Fitting a nanobody to the helical surface of fumarase D

How does a binder cover a surface on which oily side chains lie among polar and charged ones? Burying hydrocarbon is usually favorable, but a polar group buried alongside it loses its water and needs a new partner. That is the problem posed by this largely helical site on fumarase D from Enterobacterales. Every structure here is computed, and every verdict on binding is inferred from those models rather than measured.

The target sequence is MKYSDTFMRQHEEMCQVVGNIVFALAEAGHDSHRENIVAVLRNELAEPGKWEPDQVLYLQLAIDLLNARQG

The starting nanobody is QVQLQESGGGLVQAGGSLRLSCAASGQTSGIRVMGWFRQAPGKEREFVALISISEGSTYYADSVQGRFTISRDNAETTVYLQMNSLKPEDTAVYYCAAVVLYDGPSFEYYLYWGQGTQVTVSS

The predicted pose of the binder on its target:
């Protein structure tokens, strides 16, 4: 089974961003509750020009996945 | 799979308004995020706006903040971009994009693009 190179790269990058956030929260002495991770992701989305255009969509996807248990 | 069809582009004078539409069809139940991008001649594609389908949250590029509004029709999988106070630098081909998540053990994510619609803002 073959995924496109673009998909595999973006998936890995999204996981790395979330993983880095978890490590940063731990270094600062904060819990890695999904609300804390989401707050960091929202701040990242608010920084103009920091992310490539398609990365912006995947950052929002990560927020949506972390909030999926709101129902 | 998902198909995206843009409409609403055209020629408009500076200061004017246009409304773009993006209709999604196919297996649309997995759509999680939709957005608008644009590409001017000789430039790279840039982010314009996005909307979360489940949360309704919106985000905008600084260059369009306060002038453009992204919205959706909950009854149909259609996303709109209301563009006000248009400037010549808004001239570009505007593309709709959707990120789709299909159920499964692997969490497969797919990015789909529309064909684009031309927006030309005359000075």
């Amino acid at each position: 089974m073959k995924y496109s190179d673009t998909f595999m790269r973006q998936h890995e990058e999204m996981c790395q961003v979330v993983g880095n956030i978890v490590f940063a929260l731990a270094e600062a002495g904060h819990d890695s509750h999904r609300e804390n991770i989401v707050a960091v992701l929202r701040n990242e989305l608010a920084e103009p020009g920091k992310w490539e255009p398609d990365q912006v969509l995947y950052l929002q996807l990560a927020i949506d996945l972390l909030n999926a248990r709101q129902g | 799979q998902v198909q995206l069809q843009e409409s609403g582009g055209g020629l408009v004078q500076a200061g004017g308004s246009l409304r773009l539409s993006c209709a999604a069809s196919g297996q649309t139940s997995g759509i999680r995020v939709m957005g608008w991008f644009r590409q001017a001649p000789g430039k790279e594609r840039e982010f314009v706006a996005l909307i979360s389908i489940s949360e309704g949250s919106t985000y905008y590029a600084d260059s369009v903040q306060g002038r453009f509004t992204i919205s959706r029709d909950n009854a149909e999988t259609t996303v709109y971009l209301q563009m006000n106070s248009l400037k010549p630098e808004d001239t570009a081909v505007y593309y709709c994009a959707a990120v789709v998540l299909y159920d499964g053990p692997s969490f497969e994510y797919y990015l789909y693009w529309g064909q684009g619609t031309q927006v030309t803002v005359s000075s």

Residues are numbered sequentially along each chain, not by an antibody scheme. Each mutant alters the nanobody and is compared with the working design, the best so far. At first this is the starting sequence, which the prediction cannot place reliably on the target.

Mutant 1 makes p.Tyr110Glu and p.Leu111Ile in CDR3, the third binding loop, where neither original residue has dependable contacts. The pair is predicted to be neutral. Trading a ring for an acid and shifting a methyl branch leaves the placement uncertain, and neither change is kept.

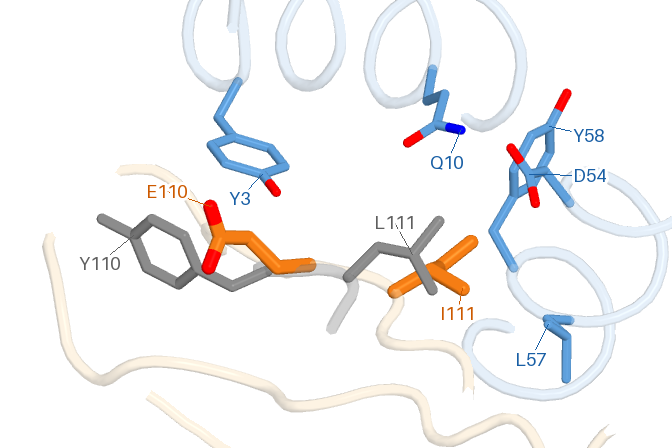
Mutations p.Tyr110Glu and p.Leu111Ile with target Tyr3, Gln10, Asp54, Leu57 and Tyr58; in close-ups, old side chains are gray, new ones orange and target residues blue. Here and below, any dashes link polar atoms that lie close in one sampled model; a bond that most other predictions lack is treated as absent in the text.

Mutant 2 combines p.Tyr109Phe with p.Leu111Ile, again at CDR3 positions without established contacts. It comes out far ahead in the prediction and becomes the working design. Phe109 sits among target Phe7, Gln10, His11, Met14, Tyr58 and Leu61, while Ile111 meets target Asp54, Leu57 and Tyr58. Phenylalanine is tyrosine without its hydroxyl, so it may enter this largely hydrophobic cluster without burying an unpaired polar group. This comparison alone cannot divide the credit between the mutations.

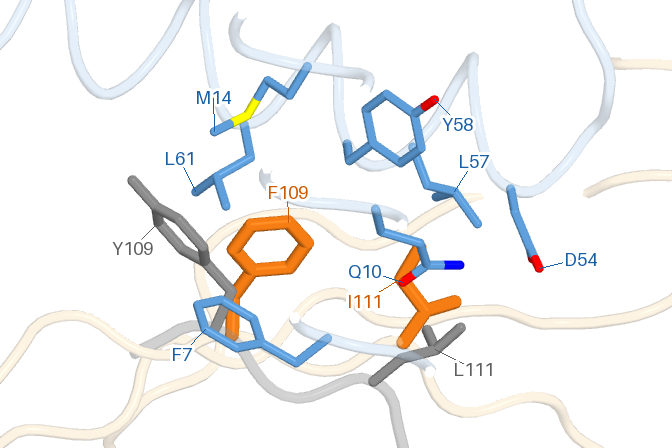
Mutations p.Tyr109Phe and p.Leu111Ile with target Phe7, Gln10, Met14, Asp54, Leu57, Tyr58 and Leu61.

Mutant 3 carries p.Val33Ile in CDR1, where valine rests against target Gln60. It is predicted to bind better, and the working design adopts it. Ile33 keeps that contact and also reaches target Leu61 and Asp64. One extra carbon probably fills spare room beside the helix while preserving valine's branched shape.

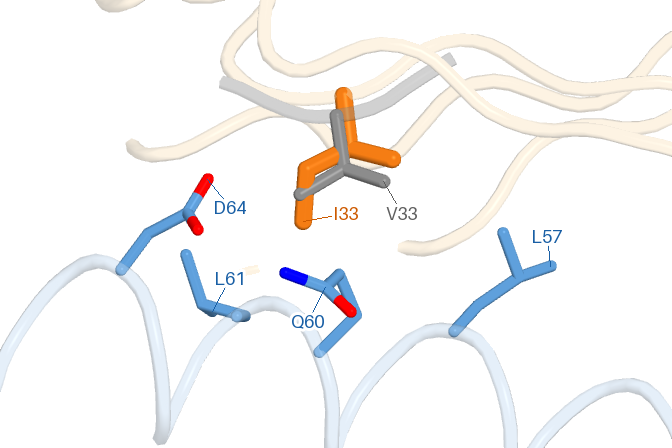
Mutation p.Val33Ile with target Leu57, Gln60, Leu61 and Asp64.

Mutant 4 pairs p.Glu108Tyr with p.Phe109Tyr in CDR3. Glu108 lies against target Tyr3 and Phe7, and Phe109 occupies the cluster just described. The result is a large predicted loss. With no reliable arrangement of the chains, there are no new contacts to read. The restored hydroxyl at 109 may be hard to bury, though the added ring at 108 could also interfere.

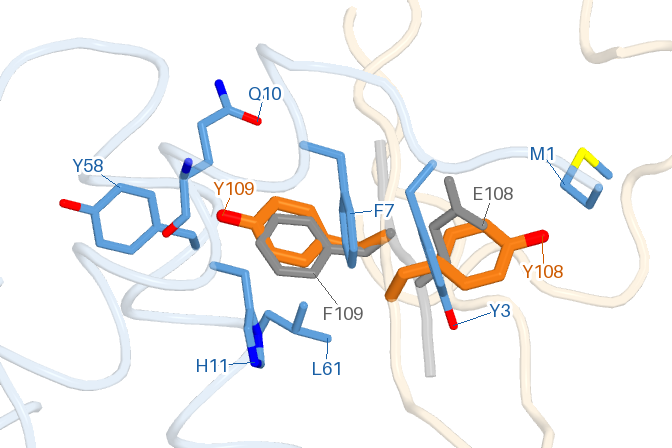
Mutations p.Glu108Tyr and p.Phe109Tyr with target Met1, Tyr3, Phe7, Gln10, His11, Tyr58 and Leu61.

Mutant 5 introduces p.Leu50His in CDR2, where leucine touches target Gln60, and p.Phe109Val within the cluster. Together they are predicted to destabilize the complex severely, and its geometry becomes uncertain. Valine is hydrophobic but probably too short to replace a ring, while histidine brings polarity to a packing position. Either could be responsible.

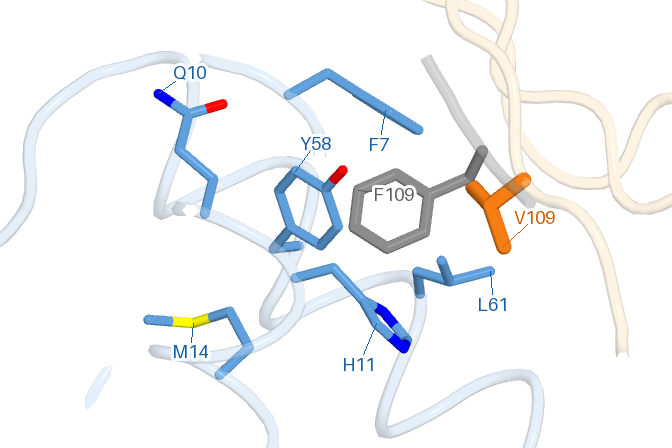
Mutation p.Phe109Val with target Phe7, Gln10, His11, Met14, Tyr58 and Leu61.

Mutant 6 makes the CDR3 change p.Phe107Arg, replacing a ring that contacts target Phe7, His11 and Leu65. It comes out behind in the prediction. Arg107 only grazes target His11 and Leu65, and its neighbors suffer too: binder Ser106 loses its hydrogen bond to target Tyr3, binder Glu108 leaves that same tyrosine, and binder Phe109 parts from target Phe7. A flexible, charged side chain seems a poor support for this stretch of loop.

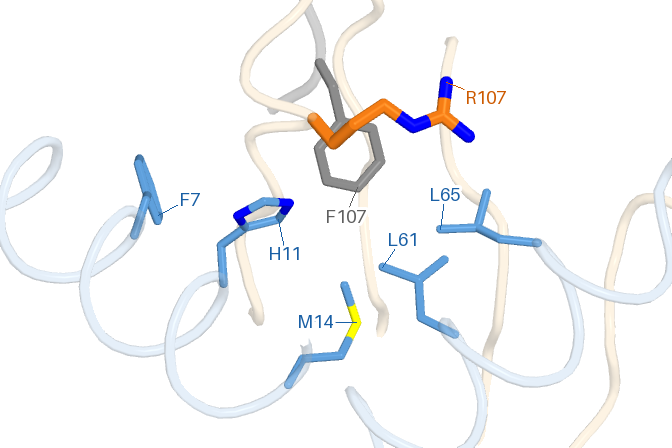
Mutation p.Phe107Arg with target Phe7, His11, Met14, Leu61 and Leu65.

Mutant 7 joins p.Phe109Tyr to p.Tyr110Glu. Beside the clustered Phe109, binder Tyr110 leans on target Ser4 and Phe7 and hydrogen-bonds to the serine. This mutant is predicted to bind far worse, and no dependable placement remains. Both changes add polarity near target Phe7, which may be costly, but their effects cannot be separated.

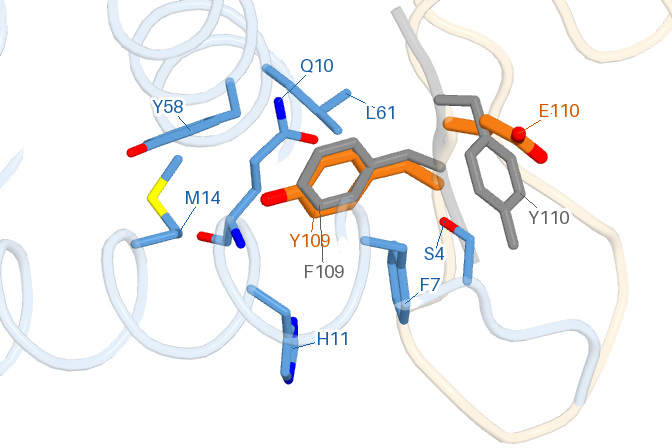
Mutations p.Phe109Tyr and p.Tyr110Glu with target Ser4, Phe7, Gln10, His11, Met14, Tyr58 and Leu61.

Mutant 8 contains p.Glu108Asp and p.Phe109Leu, altering the glutamate against target Tyr3 and Phe7 and the ring in the cluster. The pair is predicted to be strongly deleterious, leaving the docking unresolved. Aspartate keeps the charge with less reach, and leucine keeps the hydrophobicity without the flat face. Substitutions that look conservative may still miss a required shape.

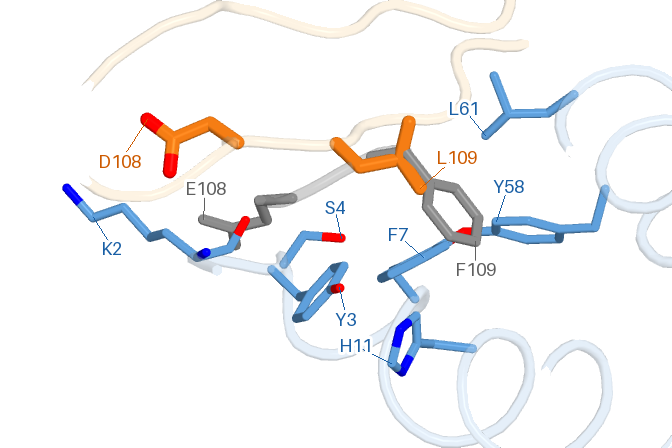
Mutations p.Glu108Asp and p.Phe109Leu with target Lys2, Tyr3, Ser4, Phe7, His11, Tyr58 and Leu61.

Mutant 9 is p.Ser106Asn, at a CDR3 serine that touches and hydrogen-bonds to target Tyr3. The prediction puts it about level with the working design, so serine stays. Asn106 makes both interactions, suggesting that either small polar side chain can do this job.

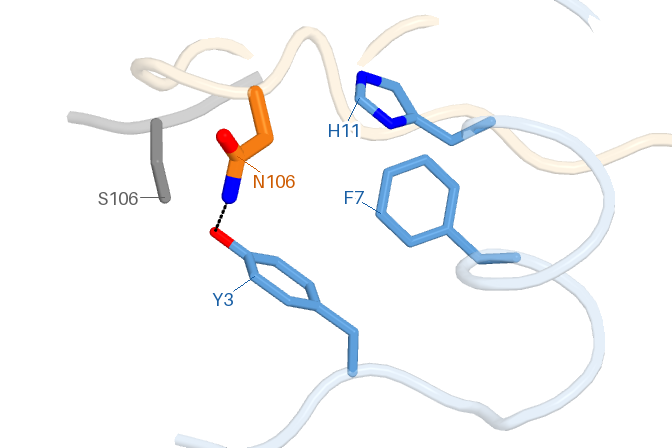
Mutation p.Ser106Asn with target Tyr3, Phe7 and His11, the old binder superimposed on the new pose.

Mutant 10 brings together p.Ser52Ile and p.Phe109Leu. Ser52, in CDR2, hydrogen-bonds to target Asp64, while Phe109 fills the cluster. A large predicted loss follows, with no trustworthy model of the interface. Isoleucine has no hydroxyl to offer the aspartate, and leucine may underfill the ring's space, so there are two plausible causes.

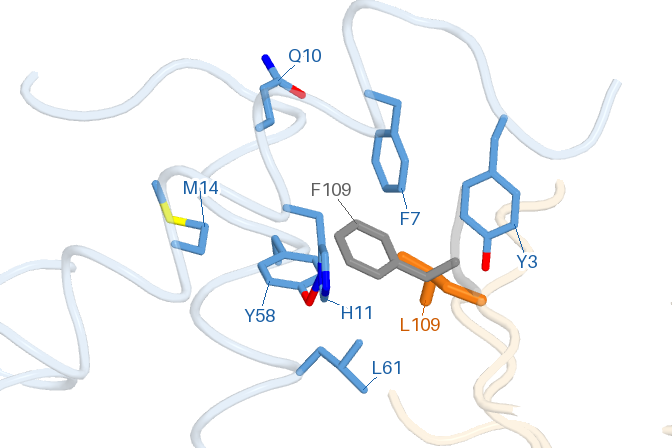
Mutation p.Phe109Leu with target Tyr3, Phe7, Gln10, His11, Met14, Tyr58 and Leu61.

Mutant 11 makes p.Ser106Thr, at the partner of target Tyr3, and p.Ile111Phe, at the residue lying on target Asp54, Leu57 and Tyr58. It falls far behind in the prediction and cannot be positioned with confidence. Since position 106 accepts asparagine, crowding by the ring at 111 is a tempting explanation, but threonine's branch could also disturb the loop.

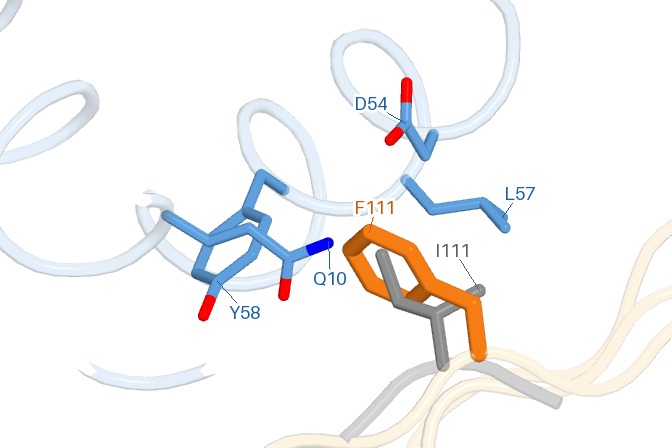
Mutation p.Ile111Phe with target Gln10, Asp54, Leu57 and Tyr58.

Mutant 12 makes p.Glu108Tyr alone, replacing the glutamate against target Tyr3 and Phe7. It is predicted to bind worse. Tyr108 retains only target Phe7, and the hydrogen bond from binder Ser106 to target Tyr3 disappears, perhaps because the ring displaces that tyrosine. Mutant 4 differs only by p.Phe109Tyr and fares far worse than the same working design, so the hydroxyl at 109 appears to carry its own penalty.

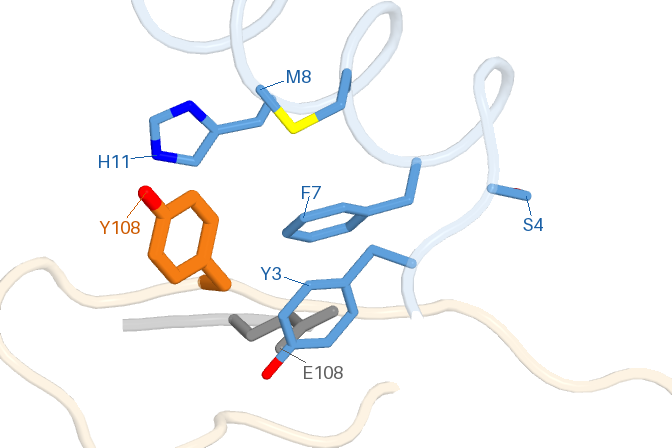
Mutation p.Glu108Tyr with target Tyr3, Ser4, Phe7, Met8 and His11.

Mutant 13 combines p.Glu55Gln in CDR2 with p.Tyr102Leu in CDR3, neither old residue having a persistent target contact. The pair is predicted to be beneficial, and both enter the working design. Gln55 brushes target Asp64, Asn67 and Ala68, while Leu102 still has no regular partner. Binder Ser106 gains a backbone hydrogen bond to target His11, although binder Phe107 leaves that histidine and binder Ile111 leaves target Tyr58. Removing a negative charge near target Asp64 may ease repulsion, or the leucine may reshape the loop; the contacts do not decide the matter.

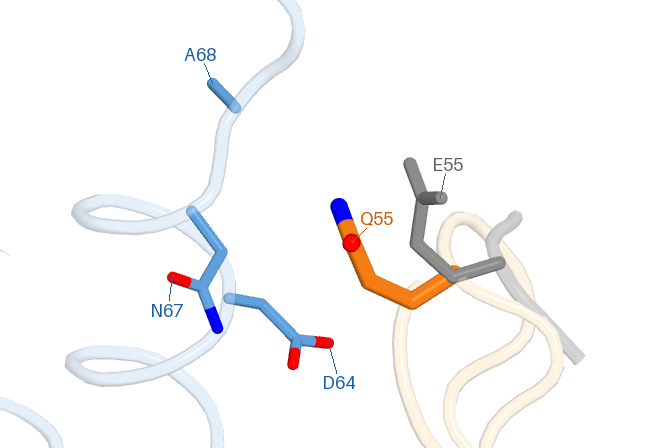
Mutation p.Glu55Gln with target Asp64, Asn67 and Ala68.

Mutant 14 carries p.Phe107Tyr and p.Phe109Met. Phe107 now rests only on target Leu65, and Phe109 retains its whole cluster. The changes are predicted to destabilize the complex greatly, and no credible placement emerges. Flexible methionine may be unable to mimic a rigid ring, though the new hydroxyl at 107 could share the blame.

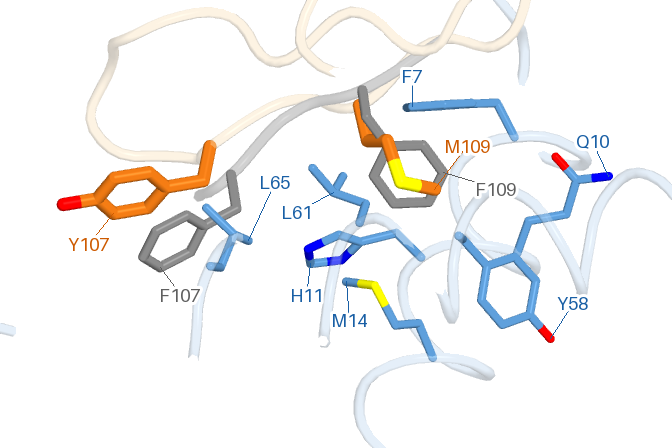
Mutations p.Phe107Tyr and p.Phe109Met with target Phe7, Gln10, His11, Met14, Tyr58, Leu61 and Leu65.

Mutant 15 pairs p.Tyr59Ile with p.Phe107Thr. Tyr59, in CDR2, lies against target Arg42 and Gln60 and hydrogen-bonds to the arginine, while Phe107 touches target Leu65. The outcome is a predicted loss. Ile59 gives up the arginine and only skims target Gln60, whereas Thr107 keeps target Leu65 and adds a hydrogen bond to target His11. That new bond apparently cannot repay the removal of two rings and the link to the arginine.

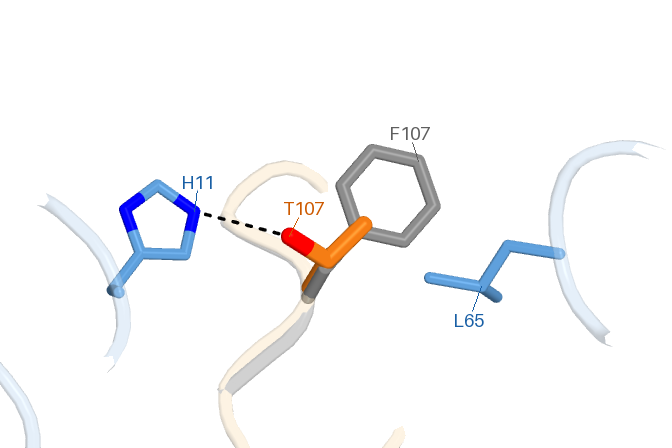
Mutation p.Phe107Thr with target His11 and Leu65.

Mutant 16 introduces p.Val99Arg, where a CDR3 valine meets target Leu57 and Leu61, together with p.Phe109Tyr in the cluster. It is predicted to be highly deleterious, and the chains have no reliable arrangement. A bulky charge between leucines probably fits badly, but the hydroxyl at 109 is already suspect and might suffice.

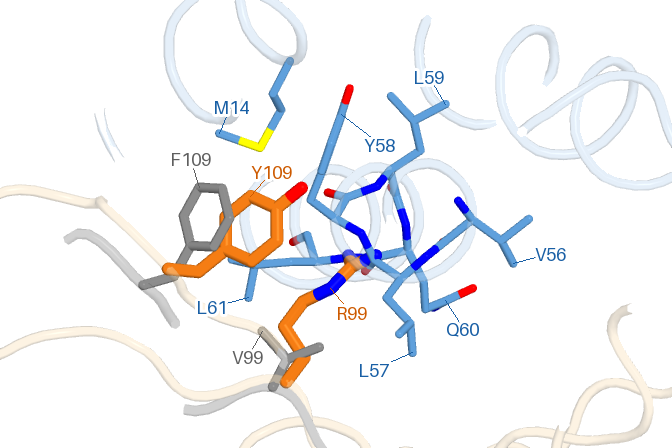
Mutations p.Val99Arg and p.Phe109Tyr with target Met14, Val56, Leu57, Tyr58, Leu59, Gln60 and Leu61, the mutant superimposed on the earlier design's pose.

The best design overall is mutant 13, which accumulates p.Val33Ile, p.Glu55Gln, p.Tyr102Leu, p.Tyr109Phe and p.Leu111Ile. It is predicted to bind far better than the starting nanobody, with moderate confidence in the modelled interface.

Its sequence is QVQLQESGGGLVQAGGSLRLSCAASGQTSGIRIMGWFRQAPGKEREFVALISISQGSTYYADSVQGRFTISRDNAETTVYLQMNSLKPEDTAVYYCAAVVLLDGPSFEFYIYWGQGTQVTVSS

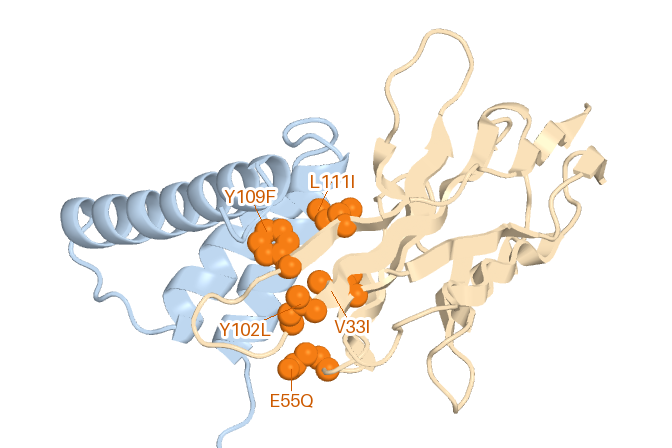
The final complex, with the target pale blue, the binder pale orange and side chains that differ from the start as orange spheres.

The predictions favor, above all, phenylalanine at binder position 109, set among target Phe7, Gln10, His11, Met14, Tyr58 and Leu61. Every mutant replacing it with tyrosine, valine, leucine or methionine falls far behind, although each also carries a second mutation. Around it, the models favor branched hydrophobic residues at binder positions 33, 50, 99 and 111, covering target Leu57, Gln60 and Leu61, with phenylalanine at 107 against target Leu65. The binder's framework extends this cover through Phe37, Phe47 and Trp113 over target Pro53, Val56 and Leu57, though no mutant tests those contacts.

Polar groups are favored where they have partners: binder Ser52 with target Asp64, binder Tyr59 with target Arg42, and serine or asparagine at binder 106 with target Tyr3. The favored design also keeps binder Glu108 and Tyr110 against target Phe7 and has uncharged glutamine at 55, near target Asp64. The predictions argue against a hydroxyl on the ring at 109, arginine at 107 and tyrosine at 108 and, less directly, against giving up the ring at 109 or adding bulk or charge beside the target's leucines.